# Tuning an antibody Fv against a Bradyrhizobium DUF6894 protein

The starting design is an antibody Fv modelled against a DUF6894 domain-containing protein from Bradyrhizobium, where it lies across the target's strands and neighbouring loops.

Target sequence: MQRYYFPMIHNGRLQPDGEGEMFGSADLASQYGASVARDIGGDPDYDRVSETVVLVFDGEGAEIARHVVQGD

Starting design: VH: EVQLLESGGGLVQPGGSLRLSCAASGITLDDGDSLYWVRQAPGKGLEWIGSILNLAGYKTYYADSAKGRFTISRDNSKNTLYLQMNSLRAEDTAVYYCARSPDGEIAEFDLWGQGTLVTVSS VL: DIQMTQSPSSLSASVGDRVTITCQASESIGTNSLAWYQQKPGKAPKLLIYRADNLESGVPSRFSGSGSGTDFTLTISSLQPEDFATYYCQQLSLSPGIIWTFGGGTKVEIK

Folding the sequences together gives this model.
Amino acid sequence: MQRYYFPMIHNGRLQPDGEGEMFGSADLASQYGASVARDIGGDPDYDRVSETVVLVFDGEGAEIARHVVQGD
Amino acid sequence: EVQLLESGGGLVQPGGSLRLSCAASGITLDDGDSLYWVRQAPGKGLEWIGSILNLAGYKTYYADSAKGRFTISRDNSKNTLYLQMNSLRAEDTAVYYCARSPDGEIAEFDLWGQGTLVTVSS
Amino acid sequence: DIQMTQSPSSLSASVGDRVTITCQASESIGTNSLAWYQQKPGKAPKLLIYRADNLESGVPSRFSGSGSGTDFTLTISSLQPEDFATYYCQQLSLSPGIIWTFGGGTKVEIK
């Protein structure tokens, strides 16, 4: 179990994550980051449908995944 | 009056080190401000050196020309951005600007300092 | 890294001329990822256009930006004496990484 962080850059704005969430593996944390990206892209109020990214950092500060939001 | 002011430039020999400061006045830098270093060699164009962004804590990003030699840090209690430059080379001779993007923005370097000259020469 | 090719490198123009400057990215970038700056000799750069086509506060309406993908344009509709300067584009793409590059600059000189 380790703490992972999920900041995002949303339409040119930083949304930092200083709290994080606990996951049993980097793979589970990355899957969670991907699900956040899907939820953003699927929101009917998502009116700037490109240029959002969810970043995933581990507890040692390394970026382990990056999920570009796909809006339709 | 809102401004950024760089200091710490000067003449240094190759292989030497300098620490540049960028002090903000008229505003208080907070975690939401993104901060940058940009340099310009004499008669040349602008070169982005690096950024310090509030993501999962402060994260720094560097141009290839700076990686491993330069370190960006900030101290909000002193309202100041820093650039530690090590292993300086003649090609590092430039005016060094600091810049910021406000309120969580990253796509707009809307405030720039006046620059400080670093000369790396024997 | 995304390379930015800016053209022309210099141009001569008269007051009142329409001026067009282009930047080409080596791969597609988002429209939120392009900015334009003006720099006068001995001065720091000044932001003109952000997010490809948004005019920064206090910038005259004769400046405009356009483009998408790899091709971006800054236009000055009627050049004024204070517009003789060097102009830079900058890419601010979040992918593939956070490495941000400027174009080589365009010097606009009085004819």

Every structure and binding verdict here comes from prediction, not measurement. HC and LC mark the binder's heavy and light chains, each numbered sequentially rather than by an antibody scheme.

In CDR-H2, HC Leu55 and Ala56 cover a hydrophobic patch formed by target Tyr5, Pro7, Ile9, Leu55 and Phe57. CDR-H3 pairs its backbone with target Gly12 and Leu14, while HC Glu105 forms a salt bridge with target Arg13. The light chain reaches target Glu51 with CDR-L1, Asn11 with CDR-L2, and Ile9, Val53 and Arg66 with CDR-L3.

Each round tries a substitution on the working design, meaning the best one so far.

## Round 1: HC Leu55→Gly

HC Leu55→Gly is likely a major setback. The leucine nestles among target Pro7, Ile9, Leu55 and Phe57, and its backbone hydrogen-bonds to that of target Asp17. With glycine, the binder cannot be placed reliably. Removing the side chain probably leaves the hydrophobic patch uncovered and loosens the loop, so leucine stays.

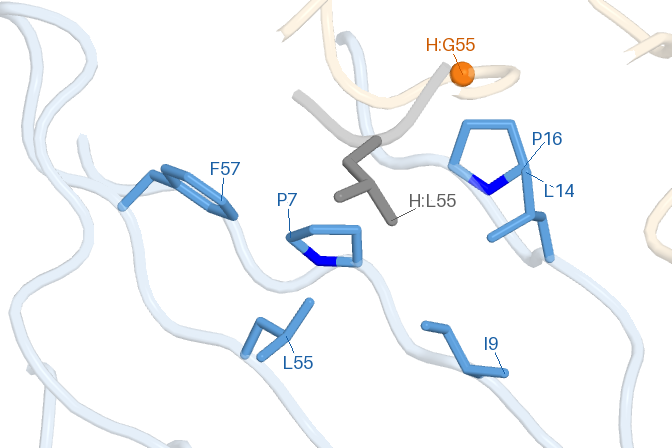
HC Leu55→Gly overlaid on the earlier pose near target Pro7, Ile9 and Phe57, with the old residue gray, the new one orange and target residues blue. Throughout, dashed lines are the polar contacts of just the one model drawn; the text follows the consensus of the predictions, so the two can differ.

## Round 2: HC Leu55→Arg

Following HC Leu55→Arg, the complex is predicted to be far less stable. No trustworthy arrangement emerges from which to read new contacts. Arginine offers plenty of bulk, but burying its charge among the leucine's nonpolar partners is presumably costly. The substitution is dropped.

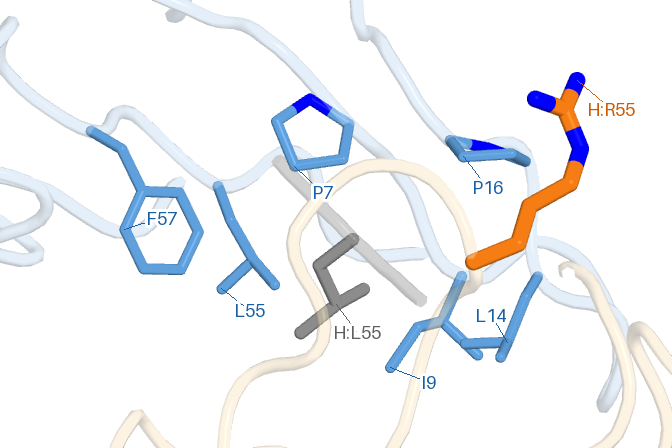
HC Leu55→Arg overlaid on the earlier pose, with target Pro7, Ile9, Leu55 and Phe57.

## Round 3: HC Ile106→Trp

Versus the working design, HC Ile106→Trp is expected to bind much worse. This CDR-H3 isoleucine rests against target Ile9, Gly12 and Leu14 and shares a backbone hydrogen bond with Gly12. Tryptophan still meets Ile9 and Leu14 but loses Gly12, and the binder shifts.

CDR-H2 gives up some packing on target Pro7, Ile9 and Leu55, while new heavy-chain contacts form with target Leu14, Asp17 and Gly61. The indole seems too large for the original fit, and isoleucine is retained.

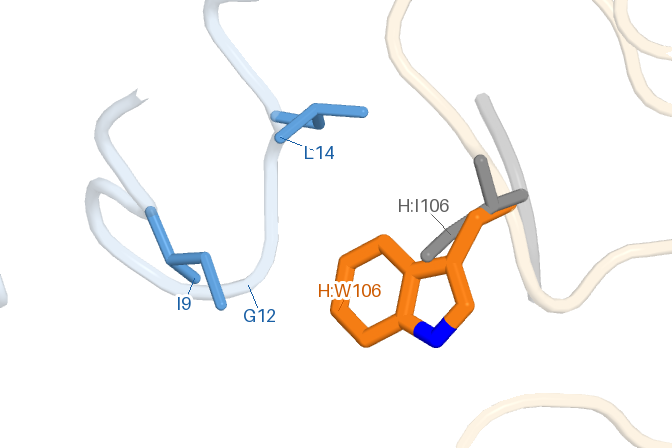
HC Ile106→Trp with target Ile9, Gly12 and Leu14, the old binder overlaid on the new pose.

## Round 4: LC Asn32→Phe

Within the binder, LC Asn32→Phe increases predicted affinity for the target. The CDR-L1 asparagine lies against target Glu51 and hydrogen-bonds to it through the binder's backbone. Phenylalanine leans on target Asn11 instead. A flat ring can cover even a polar residue, which may more than repay the lost bond. LC Phe32 joins the working design.

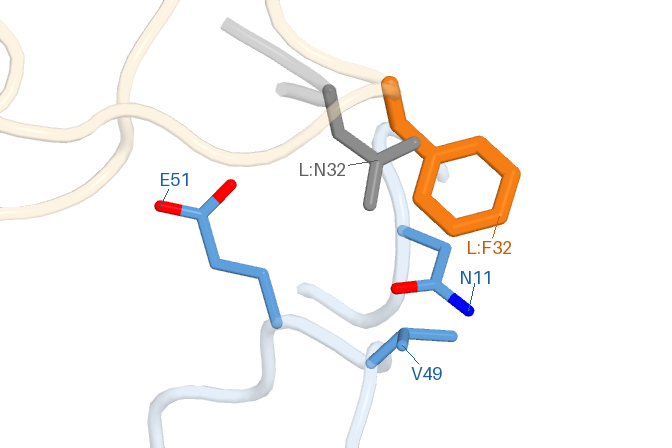
LC Asn32→Phe with target Asn11, Val49 and Glu51.

## Round 5: HC Ala56→Val

For engagement of the target, the computed outcome of HC Ala56→Val is a large loss. Both side chains touch target Tyr5, Pro7 and Phe57, but across the interface the backbone of LC Pro96 loses its hydrogen bond to target Arg66. The local contacts do not explain so large a drop, though branched valine may crowd a space suited to a methyl group. Alanine stays.

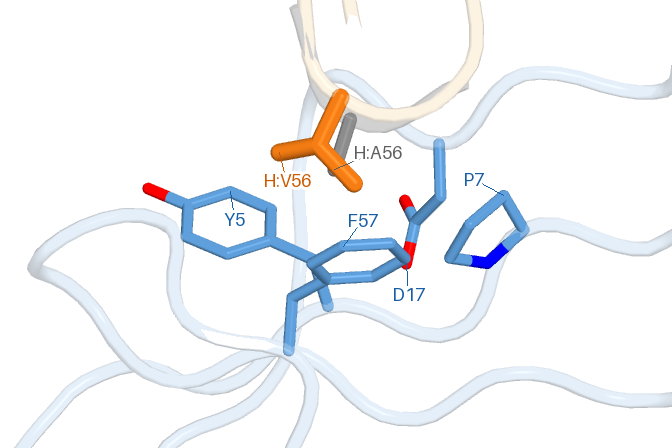
HC Ala56→Val with target Tyr5, Pro7, Asp17 and Phe57.

## Round 6: HC Asn54→Thr

The predicted binding outcome for HC Asn54→Thr, compared with the working design, is a heavy loss. Asparagine sits against target Pro16, whereas threonine only grazes Pro16 and Leu14. Neighbouring HC Leu55 loses target Ile9, and LC Arg51 comes near the like charge of target Arg13. Branching next to the backbone may distort CDR-H2, so asparagine is kept.

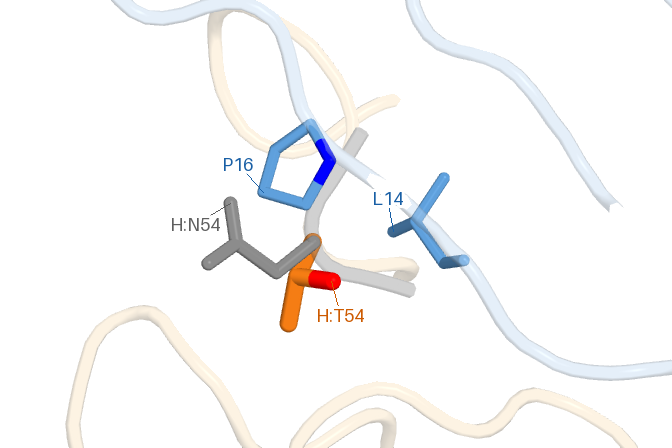
HC Asn54→Thr with target Leu14 and Pro16.

## Round 7: HC Glu105→Asp

HC Glu105→Asp is likely a wash. Glutamate lies along target Arg13 and forms a salt bridge with it. The shorter aspartate gives up the packing but preserves the bridge, suggesting that charge matters more here than length. With nothing gained, glutamate remains.

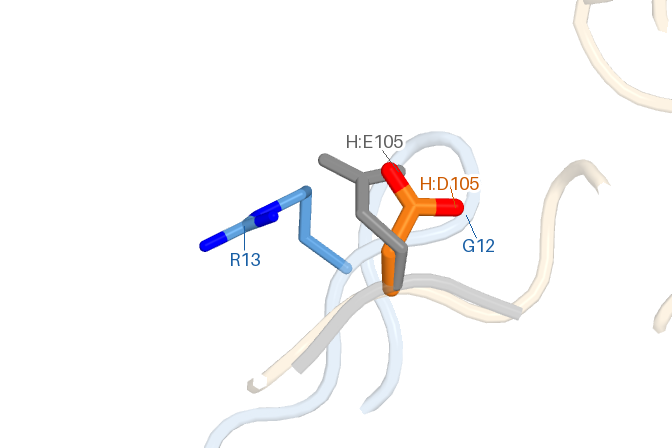
HC Glu105→Asp with target Gly12 and Arg13.

## Round 8: HC Leu55→Gln

Following HC Leu55→Gln, the modelled complex is much less stable. Leucine's fit against target Pro7, Ile9, Leu55 and Phe57 gives way to an uncertain placement of the binder. Glutamine is uncharged and similar in size, so its polar amide is the probable problem. The working design is unchanged.

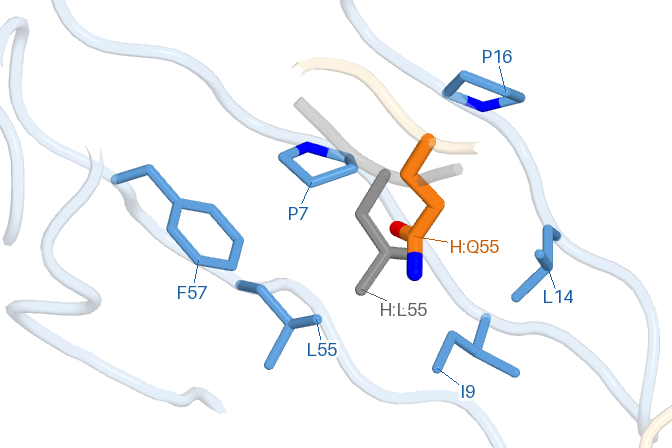
HC Leu55→Gln overlaid on the earlier pose, with target Pro7, Ile9, Leu55 and Phe57.

## Round 9: HC Lys59→Arg

Versus the working design, HC Lys59→Arg is predicted to bind worse. This CDR-H2 lysine lies across target Phe57 and hydrogen-bonds to the backbone of target Gly61. Arginine touches both but lacks that bond. HC Ala56 also loses target Pro7, and LC Pro96 loses its bond to target Arg66. Since the charge is conserved, the broader tip may simply fit less well. Lysine stays.

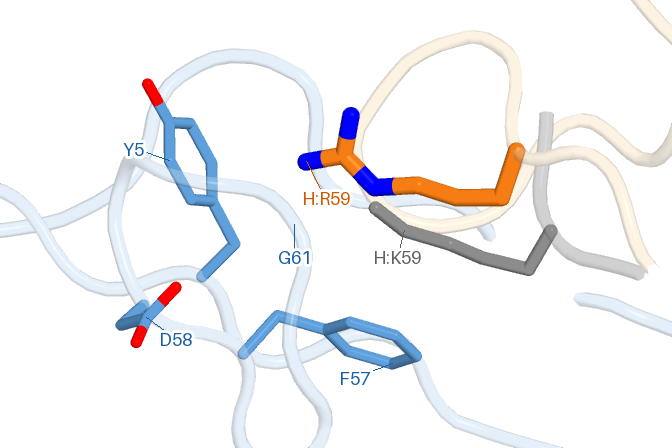
HC Lys59→Arg with target Tyr5, Phe57, Asp58 and Gly61.

## Round 10: HC Leu55→Gly

Within a binder that now carries LC Phe32, HC Leu55→Gly sharply decreases expected affinity. As in round 1, no dependable pose is found. The light-chain gain apparently cannot make up for leucine's hold on the hydrophobic patch, and glycine is again set aside.

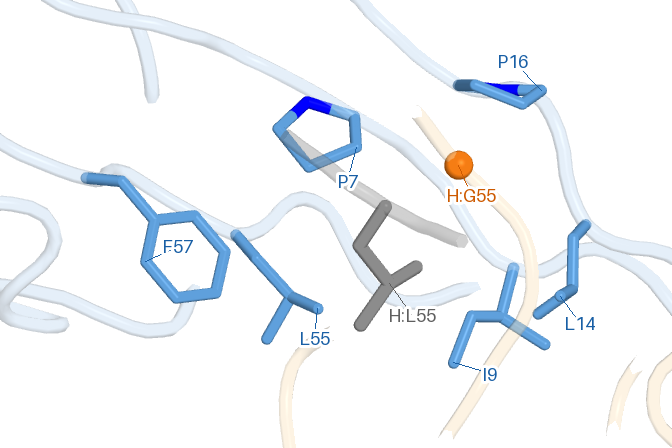
HC Leu55→Gly overlaid on the earlier pose, with target Pro7, Ile9, Leu55 and Phe57.

## Round 11: LC Gly30→Arg

For engagement of the target, the predicted outcome of LC Gly30→Arg is an improvement. The CDR-L1 glycine hardly reaches target Glu51, while arginine settles against it, and LC Phe32 gains contact with target Gly12. In exchange, HC Leu55 loses target Leu55, and LC Ser33 loses a hydrogen bond to Glu51.

Added surface and a positive charge near an acid plausibly help, although no salt bridge is seen. LC Arg30 is carried forward alongside Phe32.

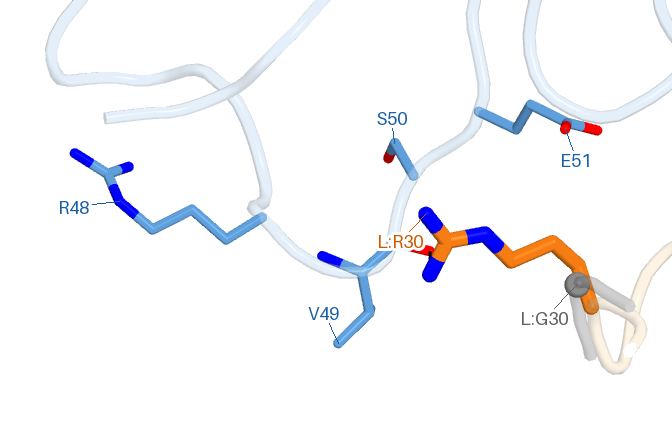
LC Gly30→Arg with target Arg48, Val49, Ser50 and Glu51.

## Round 12: HC Asp103→Glu

The computed binding outcome for HC Asp103→Glu, relative to the working design, is about even. The CDR-H3 aspartate only brushes target Arg13, and glutamate finds no lasting partner. Elsewhere, LC Ile98 picks up contact with target Arg66. HC position 103 appears peripheral, and aspartate is retained.

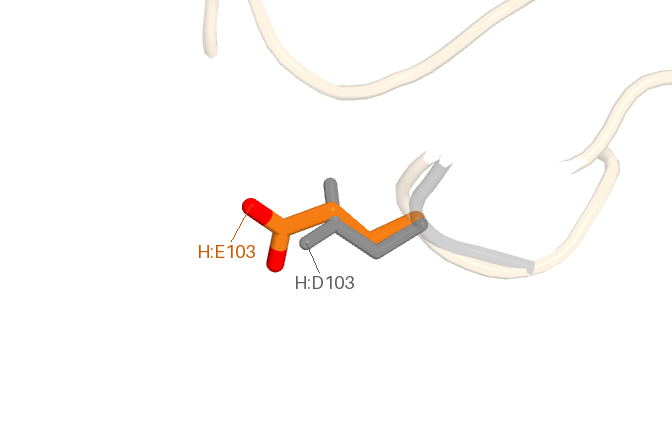
HC Asp103→Glu, with no target residue near enough to draw.

## Round 13: LC Phe32→His

LC Phe32→His is likely a setback. Phenylalanine by now spans target Asn11, Gly12 and Glu51, while histidine reaches only Asn11. The backbone hydrogen bond of LC Leu94 switches from target Arg66 to Glu51, and the contacts lost in round 11 return. The smaller, more polar ring probably bridges the two target loops less well, so phenylalanine stays.

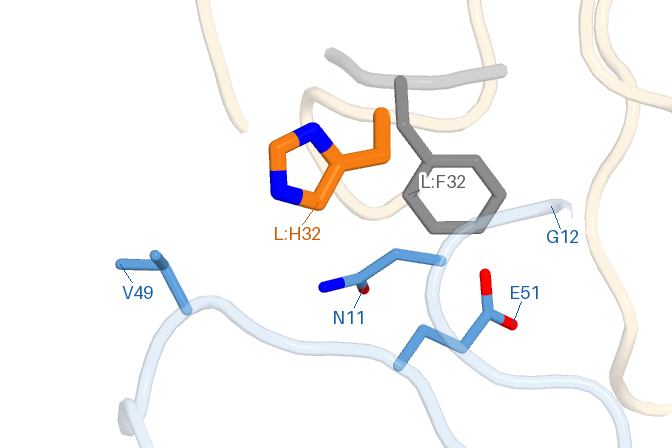
LC Phe32→His with target Asn11, Gly12, Val49 and Glu51.

## Round 14: HC Ile106→Tyr

Following HC Ile106→Tyr, the complex is expected to be less stable. Tyrosine keeps isoleucine's partners, target Ile9, Gly12 and Leu14, and adds Arg13, but the backbone bond to Gly12 disappears. LC Phe32 loses target Glu51, while HC Leu55 regains target Leu55.

Both aromatics tried here break the Gly12 bond, suggesting that backbone pairing is worth more than extra bulk. Isoleucine is kept.

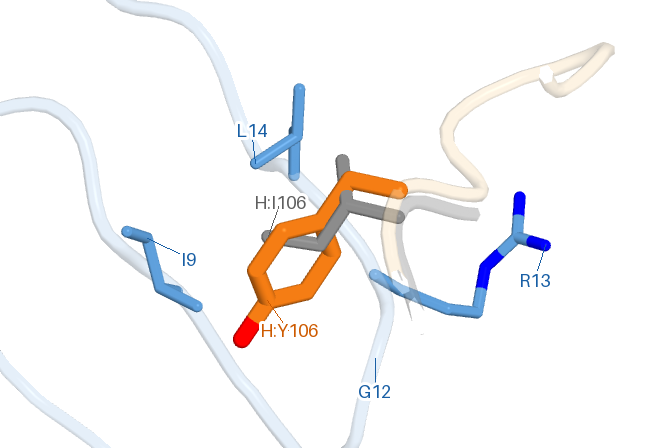
HC Ile106→Tyr with target Ile9, Gly12, Arg13 and Leu14.

## Round 15: LC Gly97→Asp

Versus the working design, LC Gly97→Asp is predicted to bind about equally well. The CDR-L3 glycine hydrogen-bonds through its backbone to target Arg66. Aspartate merely skims that arginine, forming no salt bridge despite the opposite charge. New packing between LC Ile98 and Arg66 may offset the lost bond. Glycine remains.

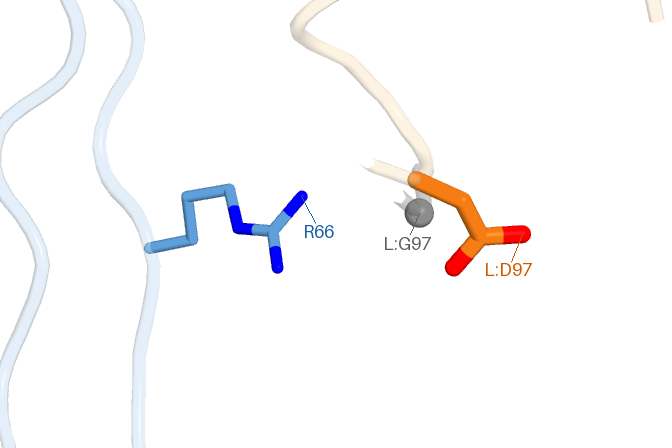
LC Gly97→Asp with target Arg66.

## Round 16: HC Leu55→Lys

Within the binder, HC Leu55→Lys greatly decreases computed affinity. Leucine currently contacts target Pro7, Ile9, Leu14 and Phe57, whereas the lysine variant cannot be positioned with any certainty. As with arginine, a hydrocarbon stem seems unable to compensate for a charged tip on this patch. Leucine stays.

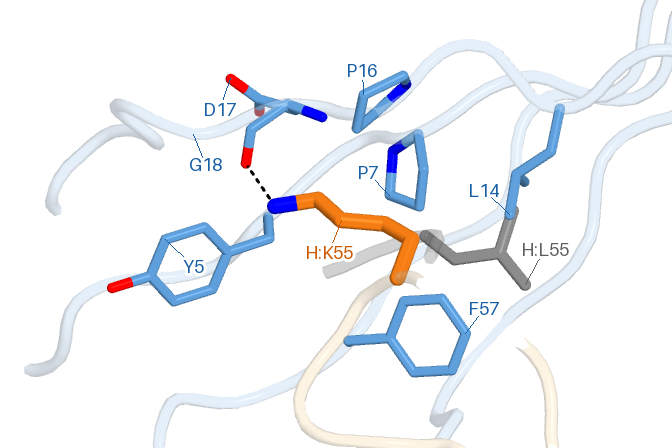
HC Leu55→Lys overlaid on the earlier pose, with target Tyr5, Pro7, Leu14, Asp17 and Phe57.

## Round 17: LC Arg51→Thr

For engagement of the target, LC Arg51→Thr brings essentially no predicted change. The CDR-L2 arginine hydrogen-bonds to the backbone of target Asn11, while threonine makes no persistent contact. LC Arg30 loses target Glu51, and LC Ile98 gains target Arg66. The Asn11 bond looks dispensable or easily offset, but without a gain the working design keeps arginine.

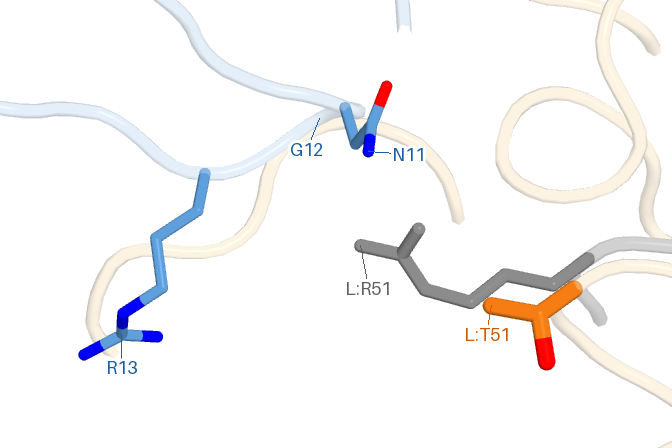
LC Arg51→Thr with target Asn11, Gly12 and Arg13.

## The resulting design

The best design overall carries LC Asn32→Phe/LC Gly30→Arg. It is predicted to bind far better than the start, and its interface is modelled with confidence.

Final design: VH: EVQLLESGGGLVQPGGSLRLSCAASGITLDDGDSLYWVRQAPGKGLEWIGSILNLAGYKTYYADSAKGRFTISRDNSKNTLYLQMNSLRAEDTAVYYCARSPDGEIAEFDLWGQGTLVTVSS VL: DIQMTQSPSSLSASVGDRVTITCQASESIRTFSLAWYQQKPGKAPKLLIYRADNLESGVPSRFSGSGSGTDFTLTISSLQPEDFATYYCQQLSLSPGIIWTFGGGTKVEIK

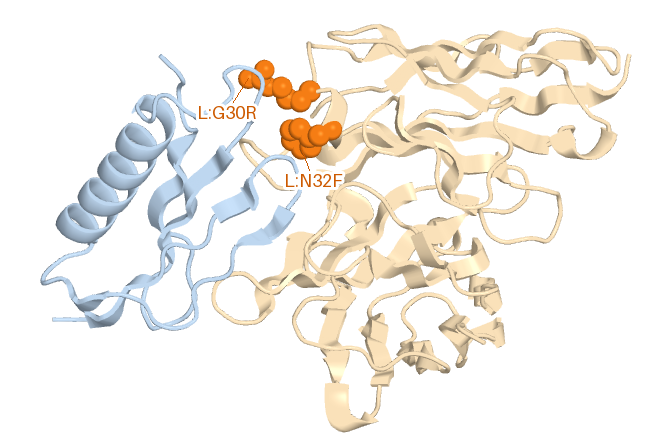
The whole final complex, with the target pale blue, the binder pale orange, and the side chains from LC Asn32→Phe/LC Gly30→Arg as orange spheres.

## What this target wants from a binder

The predictions favor a hydrophobic anchor on the strands around target Pro7, Ile9 and Phe57. HC Leu55 supplies it, and glycine, glutamine, arginine and lysine all fare far worse. Its neighbours appear to need a precise fit: asparagine over threonine at HC 54, small alanine over valine at HC 56, and lysine over arginine at HC 59.

In CDR-H3, they favor an aliphatic isoleucine at HC 106, which preserves backbone pairing with target Gly12. Either acid serves at HC 105, opposite target Arg13.

The predicted gains lie in CDR-L1, with phenylalanine at LC 32 spanning target Asn11, Gly12 and Glu51, and arginine at LC 30 resting on Glu51. The substitutions tried at HC 103, LC 51 and LC 97 make little difference.

Overall, the predictions favor adding side-chain contact over the target's loops while avoiding cavities, polarity or charge at the anchor, branching beside it, and large aromatics at HC 106.